The target is a DUF1508 domain-containing protein from Flavobacteriaceae. Its site spans an N-terminal strand, the loop that follows, and nearby strands and helices. The binder is an antibody Fv, numbered sequentially along each chain.

Target sequence: MIFLDKNEFGYTFKIQAESHESLLESKLFSTKEEANQLIEGLKNTSVTHFTFERKTNNNGEFLFNMKDATGNLIGTSQSYNSEAGMQNGIKNLKTILVTLKA

Starting antibody: VH: EVQLLESGGGVVQPGGSLRLSCAASGFTFSNYQMNWVRQAPGRGLEWVSAITSVGDKTYYADSVKGRFTISRDNSKNTLYLQMNSLRAEDTAVYYCAKDSGDIENPLSPSYLDYWGQGTLVTVSS VL: DIVMTQSPLSLPVTPGEPASISCRSSQSEDLPYVIASVDWYLQKPGQSPQLLIYLVYNRASGVPDRFSGSGSGTDFTLKISRVEAEDVGVYYCMQSIEDPDTFGQGTRLEIK

All structures and outcomes here are computed predictions, not assay results. Each design is compared with the parent, the best design so far.

## Design 1

Four light-chain changes come together: serine 37 to arginine, serine 96 to aspartate, isoleucine 97 to glutamine and aspartate 99 to serine. Predicted binding verdict: worsened.

No reliable pose emerges. In the parent, light-chain Ser37 hydrogen-bonds to the backbone of target Lys6, Asp99 forms a salt bridge with that lysine, and Ile97 rests against target Leu4, Asp5 and Tyr11. Losing charge pairing and hydrophobic packing together may explain the result.

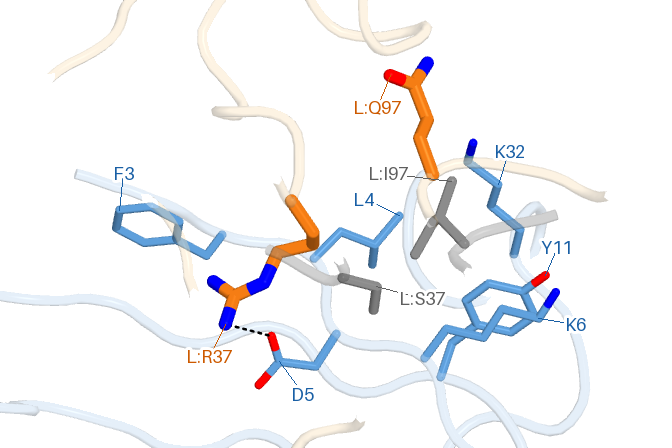
Light-chain isoleucine 97 to glutamine and serine 37 to arginine near target Leu4, Asp5, Lys6 and Tyr11, with old side chains gray, new ones orange and target residues blue. These views use one predicted model apiece and draw its polar contacts as dashes; the text counts only contacts that most of the models share.

## Design 2

This variant changes light-chain proline 32 to phenylalanine and tyrosine 57 to valine. The verdict is neutral for predicted binding.

Proline touches target Ile39, while the larger ring also reaches Glu40, Lys43 and Leu100. Valine gives up the tyrosine's packing on target Phe3 and His20 and its hydrogen bond to Gln16. Gain and loss may cancel.

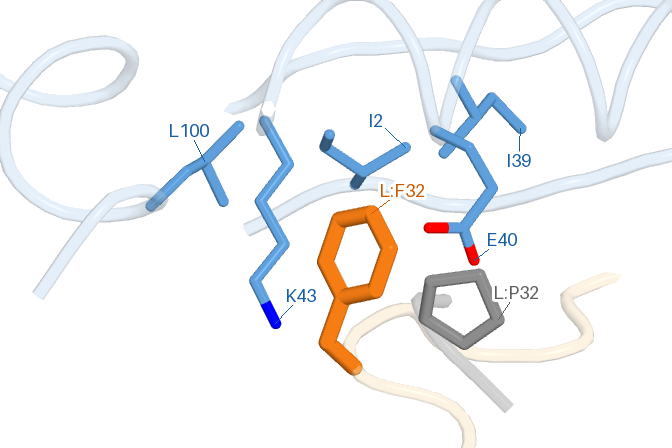
Light-chain proline 32 to phenylalanine, with target Ile39, Glu40, Lys43 and Leu100.

## Design 3

For heavy-chain serine 53 to glycine with light-chain proline 32 to tyrosine, the computed binding outlook is likely neutral.

Glycine keeps the backbone hydrogen bond to target Glu8 but loses the one from serine's hydroxyl. Tyrosine trades contact with target Ile39 for packing and a hydrogen bond at Lys43. The parent stays.

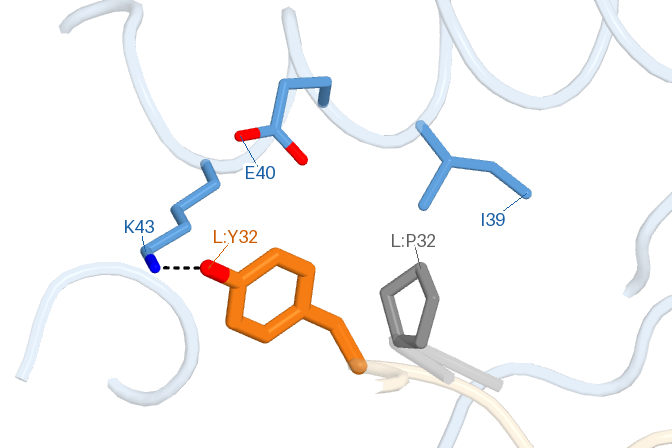
Light-chain proline 32 to tyrosine, with target Ile39, Glu40 and Lys43.

## Design 4

Heavy-chain serine 108 to proline and serine 110 to threonine join light-chain valine 34 to leucine and serine 96 to tyrosine. Predicted binding worsens.

Both heavy-chain positions lose contact with target Asn7; proline has no backbone amide hydrogen to donate. Light-chain Leu34 and Ala36 no longer pair with the backbone of target Leu4. New hydrogen bonds from light-chain Tyr96 to target Asp5 and Lys6 apparently cannot compensate.

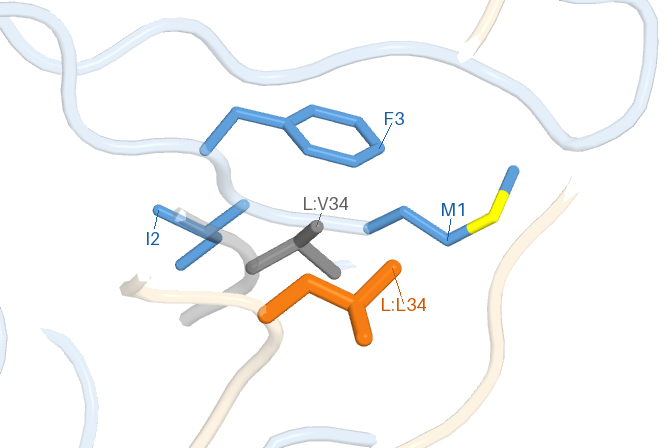
Light-chain valine 34 to leucine, with target Met1, Ile2 and Phe3.

## Design 5

The changes are heavy-chain proline 106 to glycine and serine 110 to glycine, plus light-chain valine 34 to threonine and isoleucine 97 to leucine. They are predicted to be strongly destabilizing for binding.

The complex cannot be modelled with confidence. In the parent, the heavy-chain pair contacts target Asn7, and the light-chain pair lines the target's first strand. The glycines may loosen the antibody loop, but no change is isolated.

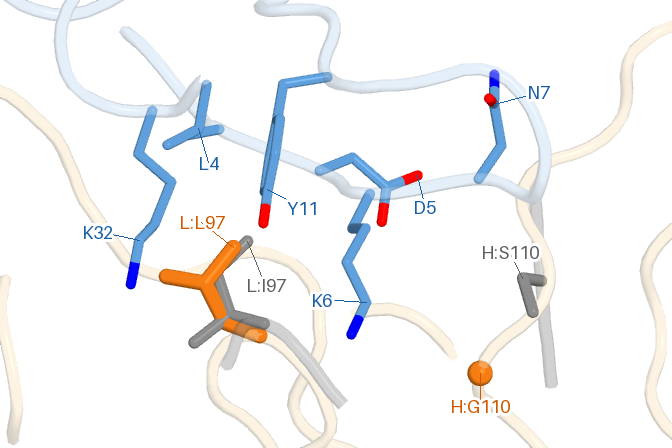
Light-chain isoleucine 97 to leucine and heavy-chain serine 110 to glycine, with target Leu4, Lys6, Asn7 and Tyr11.

## Design 6

With heavy-chain proline 106 to tyrosine and light-chain proline 32 to valine, the predicted outlook is about the same.

Like the prolines before them, tyrosine packs against target Phe9 and bonds to Asn7 through its backbone, while valine touches target Ile39. Neither position seems to require proline.

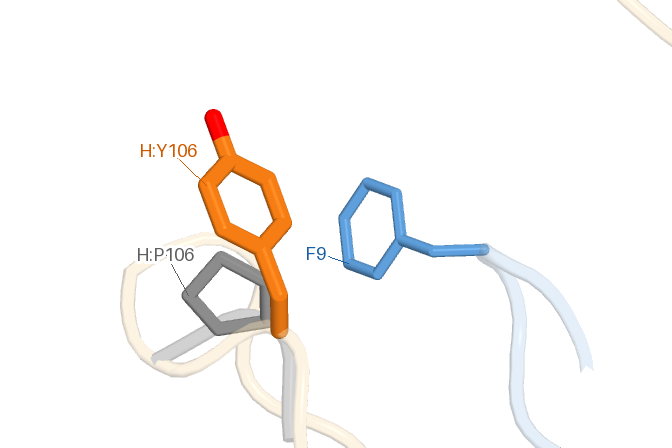
Heavy-chain proline 106 to tyrosine, with target Phe9.

## Design 7

Heavy-chain leucine 107 to asparagine accompanies light-chain proline 32 to isoleucine, tyrosine 33 to arginine and aspartate 99 to asparagine. Predicted binding verdict: greatly worsened.

No dependable pose is found. In the parent, heavy-chain Leu107 lies against target Glu25 and Leu28, and light-chain Tyr33 covers target Ile2, Leu4, Asn36 and Ile39. Arginine plausibly suits that largely hydrophobic patch poorly, and light-chain Asn99 lacks the charge to pair with target Lys6.

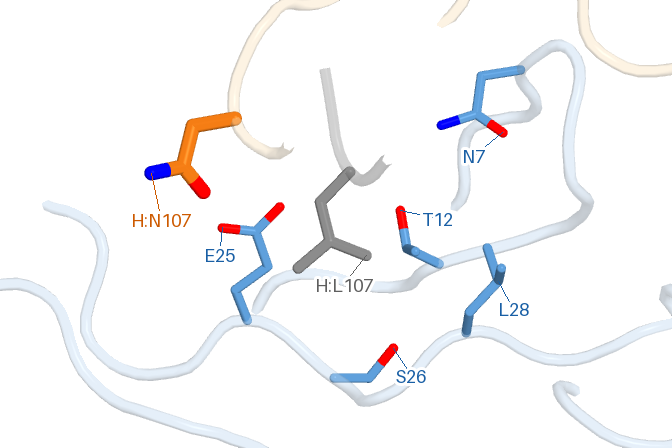
Heavy-chain leucine 107 to asparagine, overlaid on the parent's pose, with target Asn7, Thr12, Glu25 and Leu28.

## Design 8

This variant has one change, heavy-chain isoleucine 103 to alanine. It is predicted to be stabilizing for binding and becomes the parent.

Both side chains pack against target Phe9, so the contacts do not explain the gain. A methyl group may simply fit beside the ring more easily than a branched chain.

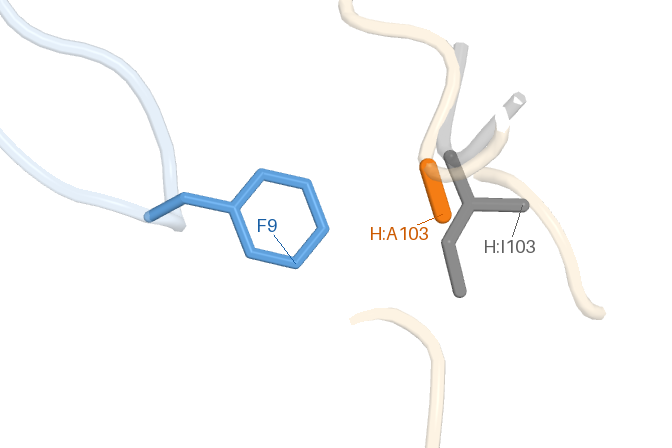
Heavy-chain isoleucine 103 to alanine, with target Phe9.

## Design 9

For heavy-chain lysine 57 to arginine, the computed binding outlook is likely neutral.

Lysine has no lasting target contact. Arginine hydrogen-bonds to the backbone of target Glu8, and heavy-chain Gln33 also gains a bond to that residue. Extra hydrogen bonds need not help, perhaps because they replace bonds to water. The parent stays.

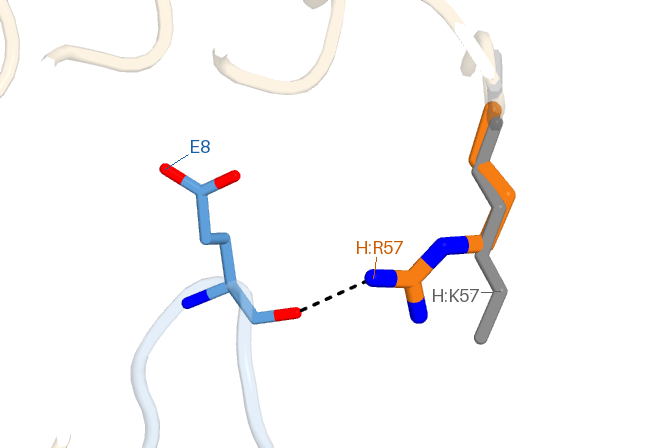
Heavy-chain lysine 57 to arginine, with target Glu8.

## Design 10

Heavy-chain proline 106 to glutamate and serine 110 to tryptophan come with light-chain leucine 55 to proline and aspartate 99 to valine. Predicted binding worsens sharply.

The pose is too uncertain to read. Tryptophan may crowd target Asn7, glutamate replaces a side chain packed on target Phe9, and valine cannot keep the salt bridge to target Lys6. Any of these, or the new proline, could contribute.

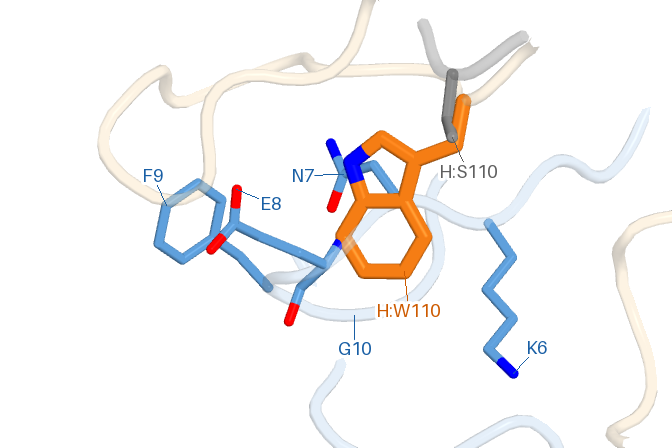
Heavy-chain serine 110 to tryptophan, overlaid on the parent's pose, with target Lys6, Asn7, Glu8 and Phe9.

## Design 11

The changes are heavy-chain serine 53 to arginine and light-chain glutamate 98 to glutamine. The predicted verdict is destabilizing for binding.

Arginine keeps the backbone bond to target Glu8, but its side chain only packs there, and heavy-chain Ala103 loses target Phe9. Neutral glutamine gives up the salt bridge to target Lys32. Light-chain Glu29 picks up that lysine, apparently without offsetting the losses.

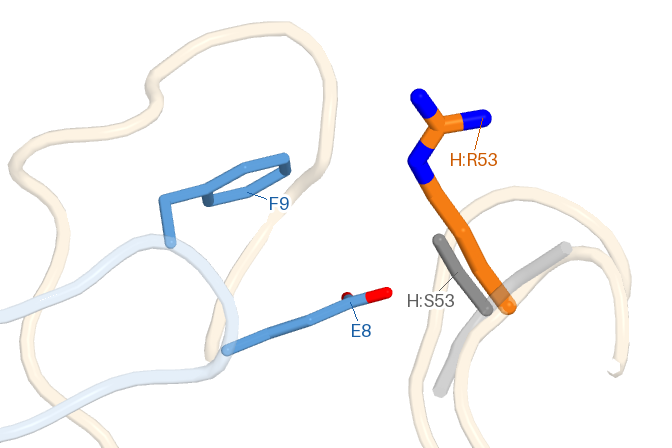
Heavy-chain serine 53 to arginine, with target Glu8 and Phe9.

## Design 12

Heavy-chain tyrosine 32 to threonine, lysine 57 to arginine and proline 109 to aspartate join light-chain glutamate 98 to aspartate. The predicted binding outlook is positive, and all four carry into the new parent.

Heavy-chain Asp109 forms a salt bridge with target Lys14, despite sitting near the like charge of target Asp5, which proline only grazes. Light-chain Asp98 preserves the bridge to target Lys32, while heavy-chain Thr32 and Arg57 make little or no contact. The new charge pair is a plausible cause, though untested alone.

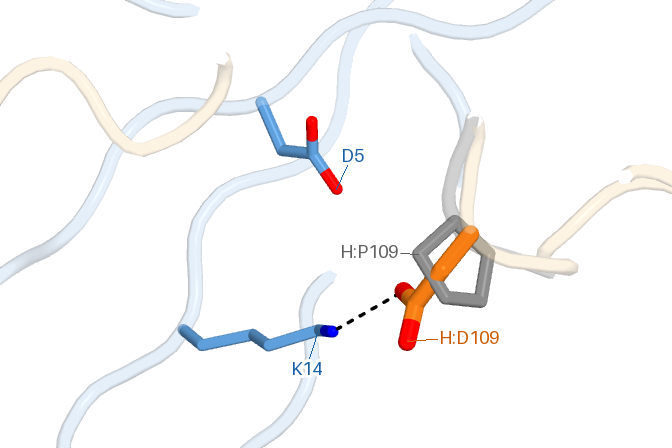
Heavy-chain proline 109 to aspartate, with target Asp5 and Lys14.

## Design 13

Light-chain serine 37 to tryptophan is paired with light-chain tyrosine 57 to asparagine. Predicted binding verdict: steady.

Tryptophan trades serine's hydrogen bonds at target Asp5 and Lys6 for packing on Phe3, Leu4, Asp5 and Lys14, plus backbone pairing with Leu4. Asparagine retains target His20 but loses Phe3 and Gln16, and light-chain Val34 leaves the backbone of target Ile2. The exchanges seem to balance, and the parent stays.

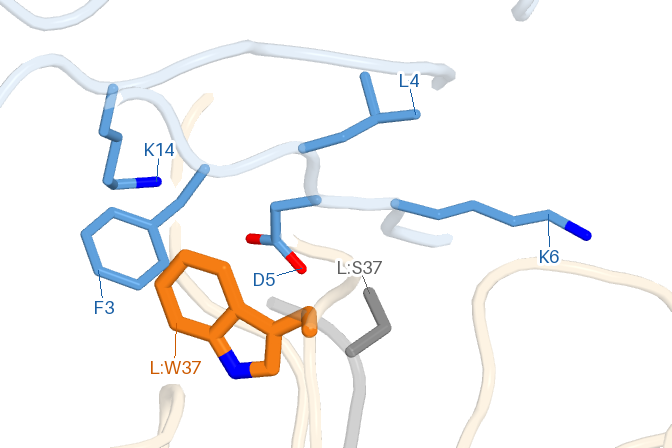
Light-chain serine 37 to tryptophan, with target Phe3, Leu4, Asp5 and Lys14.

## Design 14

This variant changes heavy-chain threonine 32 to histidine and leucine 107 to asparagine. It is predicted to be stabilizing for binding and becomes the parent.

Histidine just brushes target Glu8. Asparagine exchanges packing on target Glu25 and Leu28 for faint contacts with a mostly polar patch including Asn7, Thr12 and Ser26. Farther away, light-chain Leu31 gains target Asn36 and Glu40, while light-chain Val34 loses Ile2 pairing. These contacts give no clear cause, but the same asparagine appears in design 7, so a poor combination need not condemn each member.

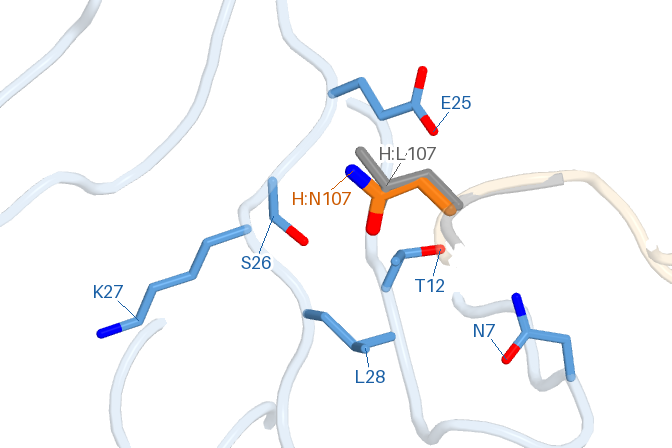
Heavy-chain leucine 107 to asparagine, with target Asn7, Thr12, Glu25, Ser26 and Leu28.

## Design 15

For heavy-chain histidine 32 to leucine, the predicted binding outlook is negative.

Both residues only skim target Glu8, so the contacts leave the drop unexplained. Polar histidine may suit the neighborhood of an acid better than leucine does.

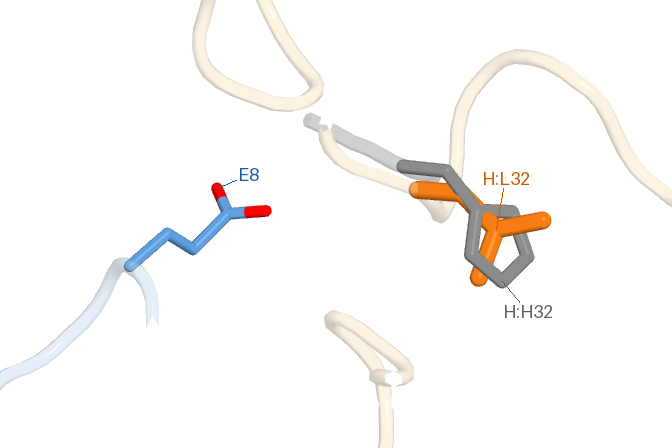
Heavy-chain histidine 32 to leucine, with target Glu8.

## What this target wants

Design 14 is the best overall, with a confidently modelled interface and far better predicted binding than the start. It carries heavy-chain His32, Arg57, Ala103, Asn107 and Asp109, plus light-chain Asp98.

Final antibody: VH: EVQLLESGGGVVQPGGSLRLSCAASGFTFSNHQMNWVRQAPGRGLEWVSAITSVGDRTYYADSVKGRFTISRDNSKNTLYLQMNSLRAEDTAVYYCAKDSGDAENPNSDSYLDYWGQGTLVTVSS VL: DIVMTQSPLSLPVTPGEPASISCRSSQSEDLPYVIASVDWYLQKPGQSPQLLIYLVYNRASGVPDRFSGSGSGTDFTLKISRVEAEDVGVYYCMQSIDDPDTFGQGTRLEIK

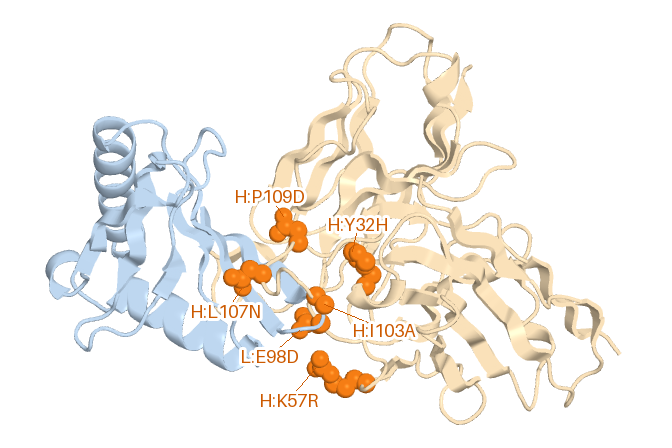
The final complex, with the target pale blue, the antibody pale orange and side chains that differ from the start as orange spheres.

The predictions favor backbone pairing along target Ile2 and Leu4, finally supplied by light-chain Ile35 and Ser37. Hydrophobic and aromatic side chains surround it: light-chain Leu31, Tyr33 and Val34 at target Ile39, Tyr57 at Phe3, and Ile97 at Leu4.

They also favor acids facing the target's lysines: light-chain Asp99 at Lys6, light-chain Asp98 at Lys32 and heavy-chain Asp109 at Lys14. At the target's Asn7 to Phe9 loop, the favored design offers hydrogen bonds from heavy-chain Ser53 and Ser108, with small Ala103 against the ring. Heavy-chain position 32 prefers histidine to leucine, while light-chain position 32 is permissive.

The predictions argue against neutralizing light-chain Asp98 or Asp99, or replacing light-chain Ile97 or heavy-chain Ser110, although these warnings all come from combined changes. Added bulk or extra contacts alone do not ensure better predicted binding.